# Tuning a minibinder against a bacterial GIY-YIG protein

The target, a bacterial GIY-YIG domain-containing protein: MTDRWYLYLVRTASGNLYTGITTDVERRFAEHQAGAPKGARSLRGKGPLTLVFQTTAGDRSRALKLEWQLKRWPKARKEALINGEFSLPDGA

The starting design, a 68-residue minibinder: FADMAEDQLDDFADSGERVLREARADERAARRNGGRSAGLSRRDRETYAELAELYREFFRWLRRKRAQ

Folding the sequences together gives this model.
């Protein structure tokens, strides 16, 4: 049985955005809020953090590819996604 | 990669380090399990291989950029 993956966005106190994937958004966000050792290095010391977007991402392979793609996006594109101006591609 | 902001580069590097580490860990686990990955499908292993190569390219680019 394949686990279901999610893609999510976290906003830092300065307003920057972090892209992540996980099978459990609540757990992963709590890890980021707690910081080292499990929280992402790029988010350490950047709190307070806000979970601003999440969506289903399919299986592990699709989630990994989405993570790679979205981390390369300019901030404005991520903001448009958060605001509901478009949806992530199906099944890609 | 040249159009990415510095905070994006740091964030991207974090993912690259994680993906490369996970790919190496799967390879080690597969060797112990007679060549069969305990937790990854063939599709997942192929995806890790693809992304590992892409992230290695990113780190090569980043080293060149920072050497200038």
């Amino acid at each position: 049985m394949t686990d279901r993956w999610y893609l999510y966005l976290v906003r830092t106190a300065s307003g920057n955005l972090y892209t992540g994937i996980t099978t459990d958004v609540e757990r992963r966000f709590a890890e980021h809020q707690a910081g080292a050792p499990k929280g992402a290095r790029s988010l350490r010391g950047k709190g307070p953090l806000t979970l601003v977007f999440q969506t289903t991402a399919g299986d592990r392979s699709r989630a990994l590819k989405l993570e790679w793609q979205l981390k390369r996006w300019p901030k404005a594109r991520k903001e448009a996604l958060i605001n509901g101006e478009f949806s992530l591609p199906d099944g890609a | 990669f040249a159009d990415m902001a510095e905070d994006q580069l740091d964030d991207f590097a974090d993912s690259g380090e994680r993906v490369l580490r996970e790919a190496r860990a799967d390879e080690r686990a597969a060797r112990r399990n007679g060549g069969r990955s305990a937790g990854l499908s063939r599709r997942d292993r192929e995806t890790y291989a693809e992304l590992a190569e892409l992230y290695r390219e990113f780190f090569r680019w980043l080293r060149r950029k920072r050497a200038q």

The site centers on a target helix running from Arg60 to Arg72, where Leu64 and Trp68 offer hydrophobic surface among charged side chains. Nearby are the target's strand residues Tyr18 and Thr19 and its helical Arg41 and Ser42. The binder meets this surface mainly with two helices.

All structures and binding outcomes here are computed, not measured.

## 1. Asp14Gln and Thr47Ser

Is the binder predicted to bind better or worse after Asp14Gln and Thr47Ser? Better, so both carry forward.

On the first helix, Gln14 keeps aspartate's hydrogen bonding to the target's Ser42, but packs against Arg41 instead of bonding to its backbone. On the second, Ser47 holds the target's Ser61 but, lacking threonine's methyl group, loses Leu64 and Lys65. That makes glutamine the likelier source of the gain, though neither is tested alone.

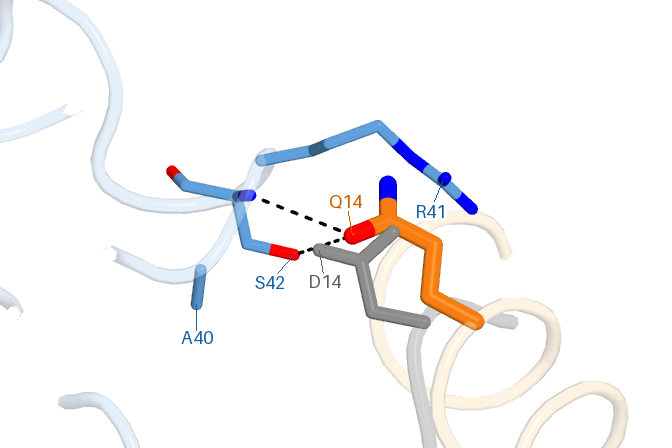
Asp14Gln beside the target's Arg41 and Ser42, with the old side chain gray, the new one orange and target residues blue. Only one of the repeated predictions is pictured each time, with dashes for its possible hydrogen bonds; the description keeps to bonds found in a majority of the models.

## 2. Phe12Leu and Ser47Thr

Would you expect Phe12Leu and Ser47Thr to loosen the binder's hold? No, the modelled hold tightens, and both stay.

Leu12, on the first helix, touches the target's Trp68, Lys71 and Arg72 just as phenylalanine does, so an aromatic ring seems unnecessary. The restored Thr47 regains the target's Leu64 and Lys65, a plausible part of the improvement.

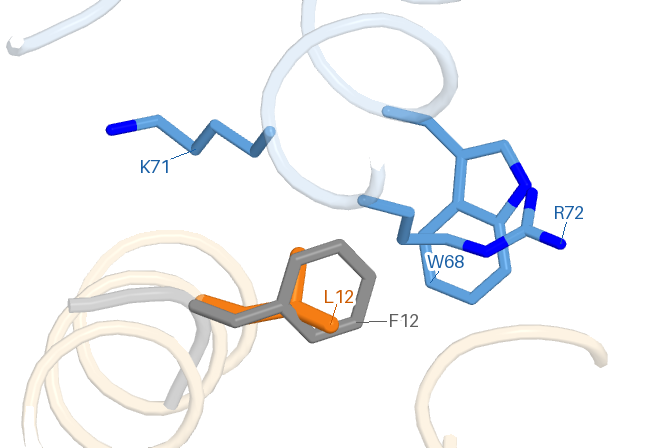
Phe12Leu with the target's Trp68, Lys71 and Arg72.

## 3. Met4Leu and Arg18Tyr

What happens to predicted binding with Met4Leu and Arg18Tyr? It deteriorates, and the pair is dropped.

Near the binder's N-terminus, leucine lies against the target's Arg72 as methionine does. On the first helix, though, neutral tyrosine gives up arginine's salt bridge to the target's Glu67 and finds no lasting partner, which is probably the main cost.

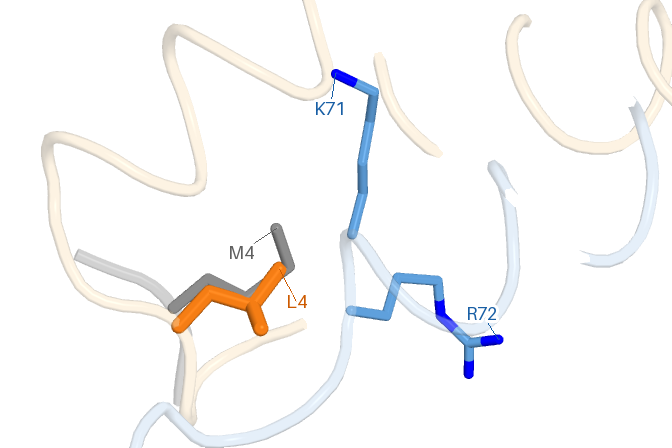
Met4Leu near the target's Lys71 and Arg72.

## 4. Phe1Ile and Asp11Glu

Would Phe1Ile and Asp11Glu be worth keeping? Yes, computed binding improves, and both join the best design so far.

The binder's first residue loses its contact with the target's Trp68. On the first helix, Glu11 retains aspartate's packing on the target's Tyr18 and salt bridge to Lys71. It leaves Ser42, bonds to the backbone of Thr19 and packs along Lys71. Its extra methylene plausibly supplies the reach.

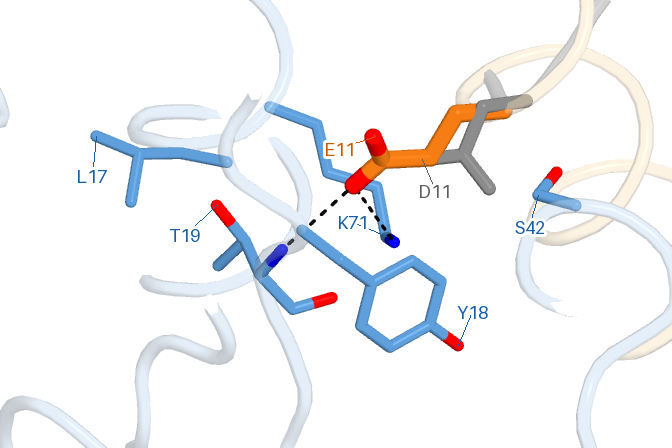
Asp11Glu among the target's Tyr18, Thr19, Ser42 and Lys71.

## 5. Gly39Gln and Thr47Tyr

Should binding be better or worse after Gly39Gln and Thr47Tyr? Far worse, the prediction says, so neither stays.

The variant has no reliable docking position. In the best design so far, loop residue Gly39 grazes the target's Arg60, while Thr47 nestles against its Ser61, Leu64 and Lys65. Tyrosine may be too bulky there, or the loop may need glycine's flexibility.

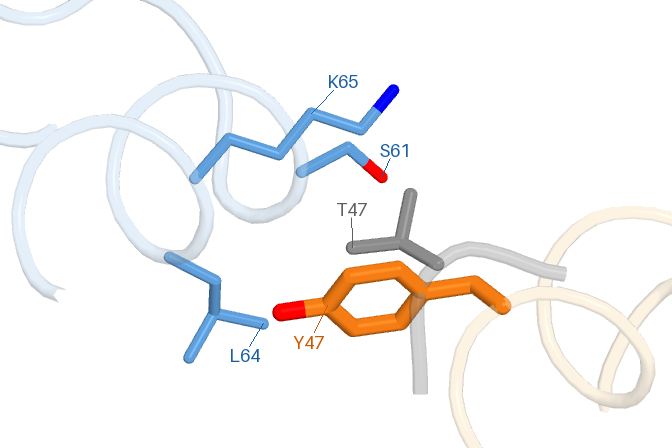
Thr47Tyr laid onto the earlier design's pose, by the target's Ser61, Leu64 and Lys65.

## 6. Gln8Phe and Glu17Gly

Would you expect Gln8Phe and Glu17Gly to weaken the grip? Yes, the predicted grip weakens sharply, and both are discarded.

Gln8, on the first helix, hydrogen-bonds to the target's backbone at Lys71 and Trp73. Phenylalanine's ring cannot do that and merely rests on Arg72. Further along, glycine removes the binder's salt bridge from Glu17 to the target's Arg41 and may also destabilize the helix.

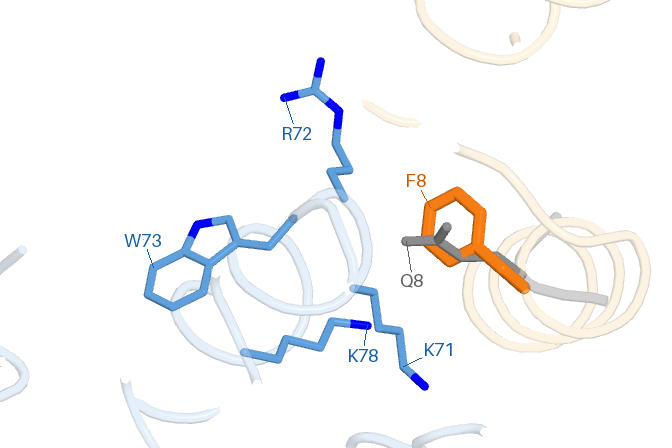
Gln8Phe beside the target's Lys71, Arg72 and Trp73.

## 7. Leu40Gly and Leu51Val

How does modelled binding respond to Leu40Gly and Leu51Val? It falls steeply, so the leucines remain.

In the binder's loop, glycine abandons leucine's packing on the target's Arg60. On the second helix, the shorter Val51 touches the target's Leu64 and Lys65 but no longer Trp68. The binder's Glu17 also loses its salt bridge, suggesting that thinner packing unsettles distant parts of the interface.

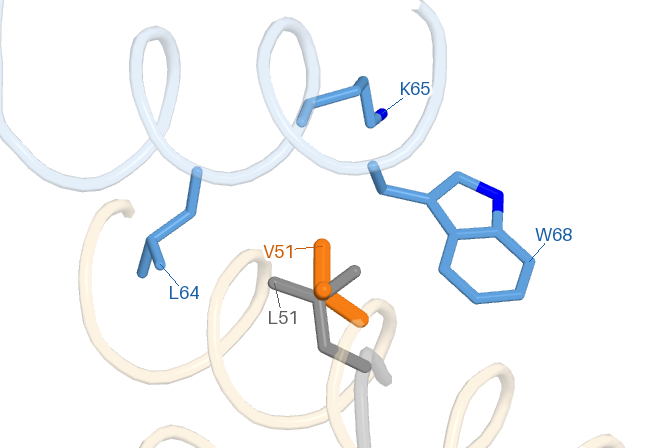
Leu51Val facing the target's Leu64, Lys65 and Trp68.

## 8. Gln8His and Asp44Ser

Are Gln8His and Asp44Ser worth adopting? No, predicted binding declines drastically.

No dependable complex emerges. Histidine may be unable to reproduce Gln8's bonds to the target's backbone. On the second helix, Asp44 pairs with the target's Arg60 and hydrogen-bonds to Ser61, and serine lacks the charge for that pairing.

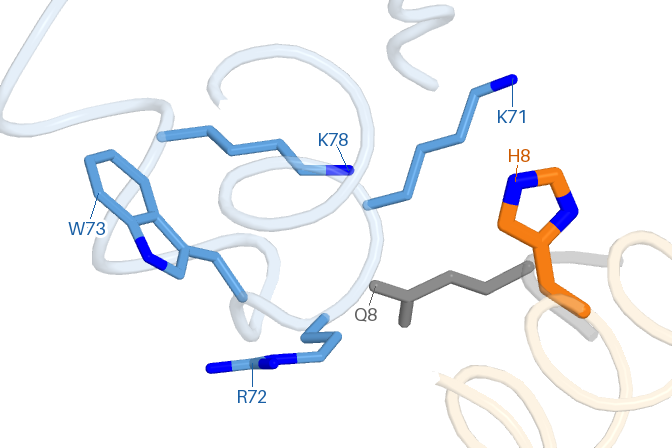
Gln8His near the target's Lys71, Arg72 and Trp73.

## 9. Gln8Met and Tyr55Met

Do Gln8Met and Tyr55Met make for better or worse binding? Much worse, by prediction, and neither is kept.

The binder's placement is again uncertain. Methionine is close to Gln8 in size but lacks the amide that bonds to the target's backbone. On the second helix, it also replaces a ring that lies against the target's Trp68. Either loss could be responsible.

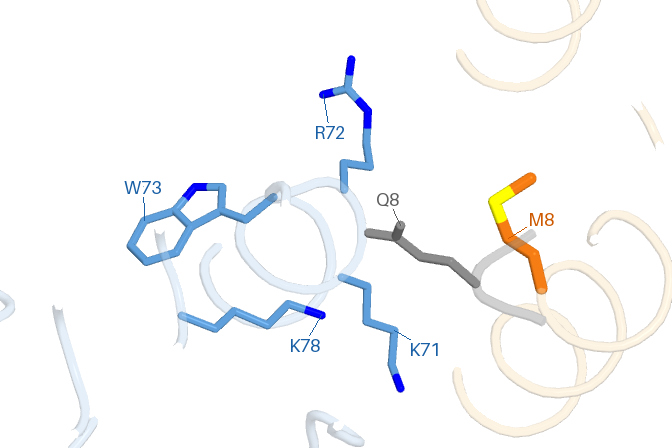
Gln8Met overlaid on the earlier design's pose, near the target's Lys71, Arg72 and Trp73.

## 10. Arg18Lys and Thr47Asn

Might Arg18Lys and Thr47Asn loosen the hold? Yes, the computed hold is far weaker, and both are set aside.

These mild-looking mutations leave no trustworthy pose. Lysine keeps Arg18's charge but may meet the target's Glu67 less well. Asparagine can hydrogen-bond like Thr47, but has no methyl group to offer the target's Leu64 and Lys65.

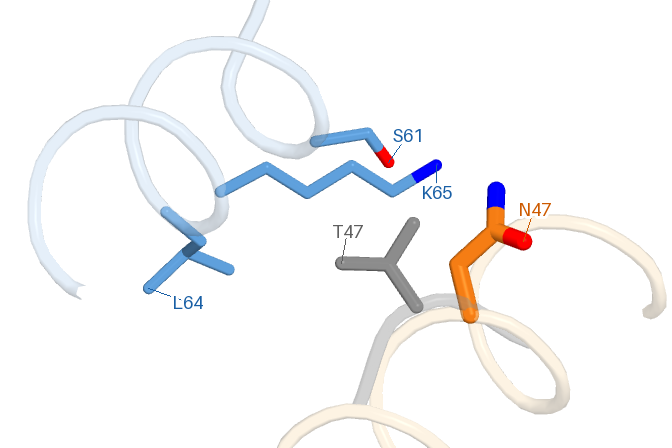
Thr47Asn laid onto the earlier design's pose, with the target's Ser61, Leu64 and Lys65.

## 11. Leu12Phe and Gln14Asp

What becomes of predicted binding with Leu12Phe and Gln14Asp? It deteriorates greatly, so these returns to the starting residues are dropped.

Phe12 touches the same target residues as leucine. Asp14 even gains a salt bridge to the target's Arg41 and more contact with Ser42, although the binder's Gln8 loses its bond to the backbone of the target's Lys71. The contacts hardly explain so large a decline.

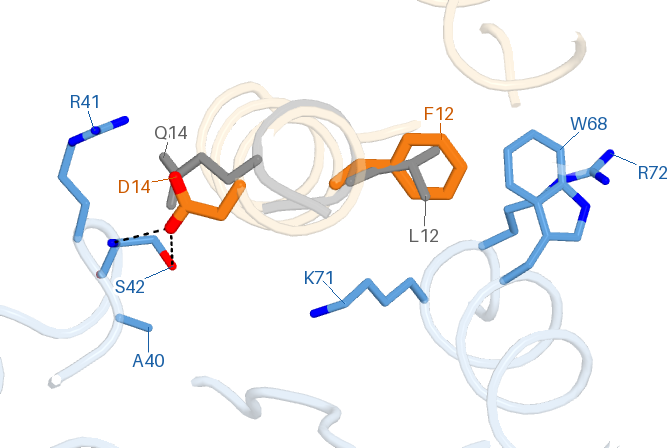
Leu12Phe and Gln14Asp with the target's Arg41, Ser42, Trp68, Lys71 and Arg72.

## 12. Gln14Thr and Leu40Gln

Would Gln14Thr and Leu40Gln earn their place? No, modelled binding is much poorer.

Threonine, probably too short, loses glutamine's contacts with the target's Arg41 and Ser42. In the binder's loop, polar Gln40 leaves the target's Arg60 and only brushes its Thr2. Both positions effectively drop out of the interface.

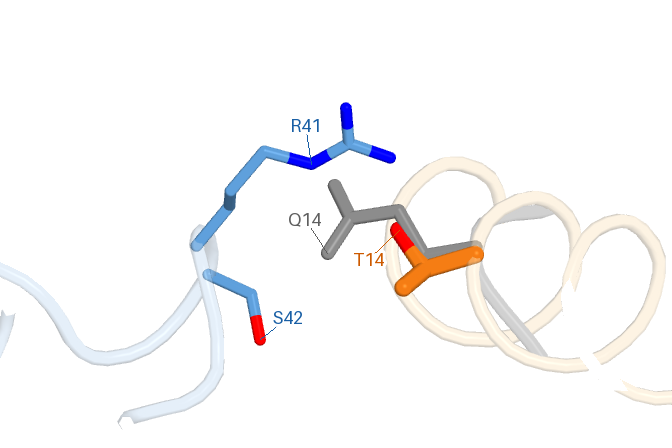
Gln14Thr beside the target's Arg41 and Ser42.

## 13. Glu11Met and Arg43His

Is binding expected to be better or worse after Glu11Met and Arg43His? Far worse, and the pair is discarded.

The prediction settles on no convincing arrangement. Glu11 pairs with the target's Lys71, and Arg43, on the second helix, with its Asp59. Neutral methionine and mostly uncharged histidine would give up those salt bridges.

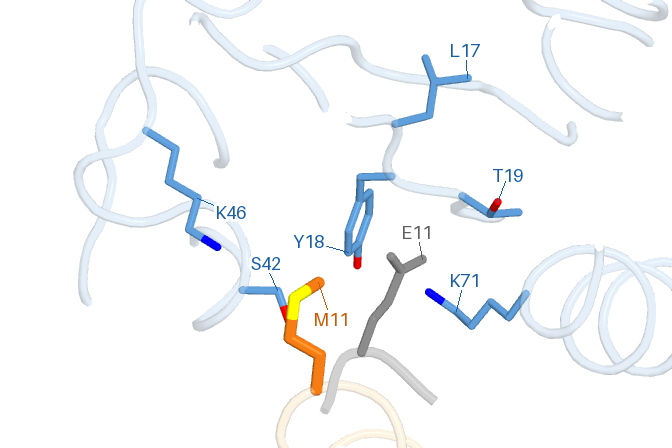
Glu11Met overlaid on the earlier design's pose, among the target's Tyr18, Thr19 and Lys71.

## 14. Val19Tyr and Leu51Val

Would you expect Val19Tyr and Leu51Val to slacken the grip? Yes, the predicted loss is large, and neither carries forward.

At position 19 on the first helix, tyrosine packs against the target's Leu64, which valine only skims. But Val51 loses the target's Trp68 and scarcely reaches Leu64. Both variants with Val51 lose that tryptophan contact, pointing to a need for leucine's length.

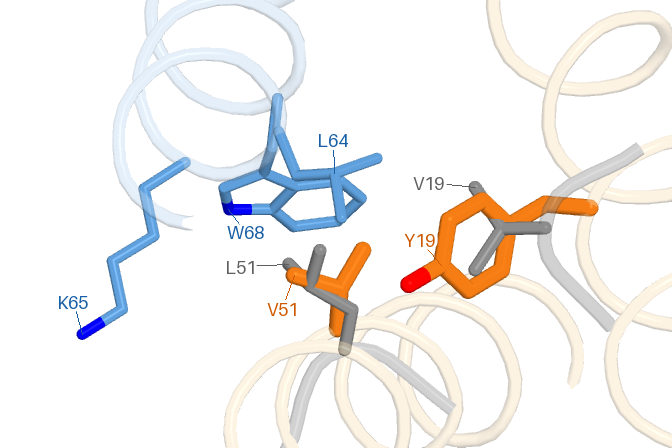
Leu51Val and Val19Tyr facing the target's Leu64, Lys65 and Trp68.

## 15. Met4Tyr and Arg43His

What do Met4Tyr and Arg43His do to computed binding? It declines, so both are dropped.

Tyr4 keeps methionine's packing on the target's Arg72 and adds a hydrogen bond. His43 stays on the target's Ser61 and avoids arginine's like-charge encounter with Lys65, but forfeits the Asp59 salt bridge. The binder's Ser15 also loses its bonds to the target's Glu67 and Lys71. Since this variant still docks, Glu11Met probably contributes to the larger fall in trial 13.

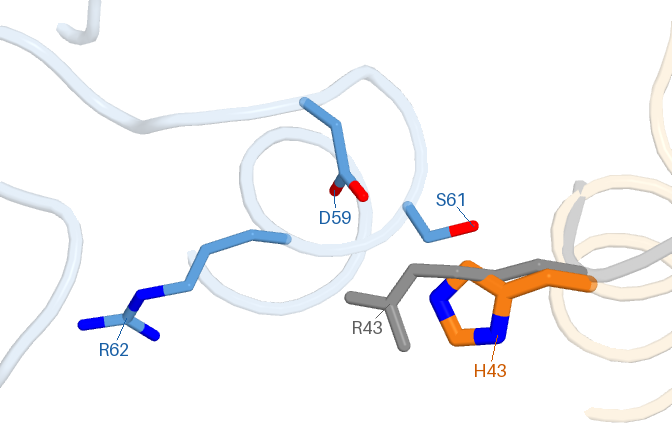
Arg43His beside the target's Asp59, Ser61 and Arg62.

## 16. Glu11Asp and Leu12His

Would Glu11Asp and Leu12His be worth keeping? No, predicted binding drops.

Asp11 keeps the salt bridge to the target's Lys71 but shifts from Thr19 back to Ser42, consistent with shorter reach. His12 retains leucine's neighbors, though its polar ring may suit the target's Trp68 less well.

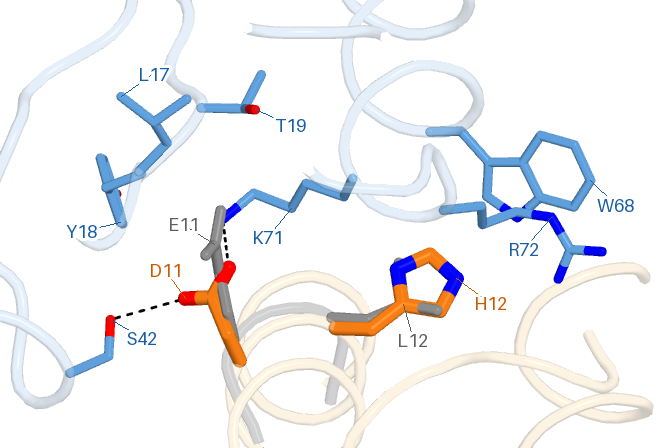
Glu11Asp and Leu12His with the target's Tyr18, Thr19, Ser42, Trp68 and Lys71.

## 17. Glu11Tyr and Arg43Tyr

Should the binder do better or worse after Glu11Tyr and Arg43Tyr? Far worse, according to the prediction, so neither stays.

There is no reliable pose to inspect. Bulky, neutral rings replace the binder's charged partners for the target's Lys71 and Asp59, so lost attraction, crowding or both may be at work.

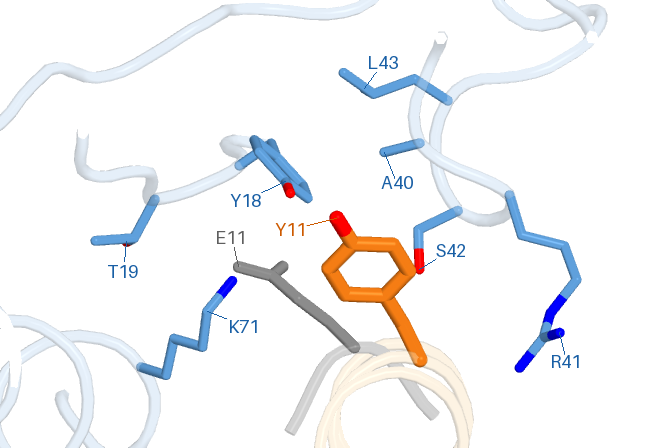
Glu11Tyr laid onto the earlier design's pose, near the target's Tyr18, Thr19, Ser42 and Lys71.

## The resulting design

The best design overall comes from trial 4: IADMAEDQLDELAQSGERVLREARADERAARRNGGRSAGLSRRDRETYAELAELYREFFRWLRRKRAQ

It differs from the start by Phe1Ile, Asp11Glu, Phe12Leu and Asp14Gln. It is predicted to bind far better, and its interface is modelled with confidence.

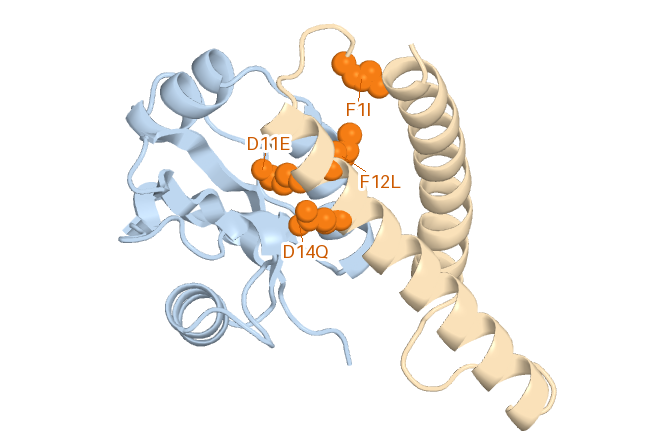
The whole final complex, with the target pale blue, the binder pale orange and side chains that differ from the start as orange spheres.

## What this target wants

Because the mutations come in pairs, preferences at single positions are inferences. The predictions favor a hydrophobic cover over the target's Leu64 and Trp68, supplied by the binder's Leu12, Tyr48, Leu51, Leu54, Tyr55 and Phe58. Beside it, they favor compact Thr47 against the target's Ser61 and Leu64, and Leu40 against its Arg60.

Around that patch, they favor complementary charges. The binder's Glu11, Glu17, Asp44 and Glu50 meet the target's Lys71, Arg41, Arg60 and Lys65, respectively, while the binder's Arg18 and Arg43 meet the target's Glu67 and Asp59. Reach appears to matter too, since Gln8, Glu11 and Gln14 all extend to the target's backbone.

The predictions disfavor variants that replace Gln8, neutralize the salt bridges tested, shorten Leu51, remove Leu40 or put tyrosine or asparagine at position 47. An added contact, even a salt bridge, does not by itself mean better predicted binding.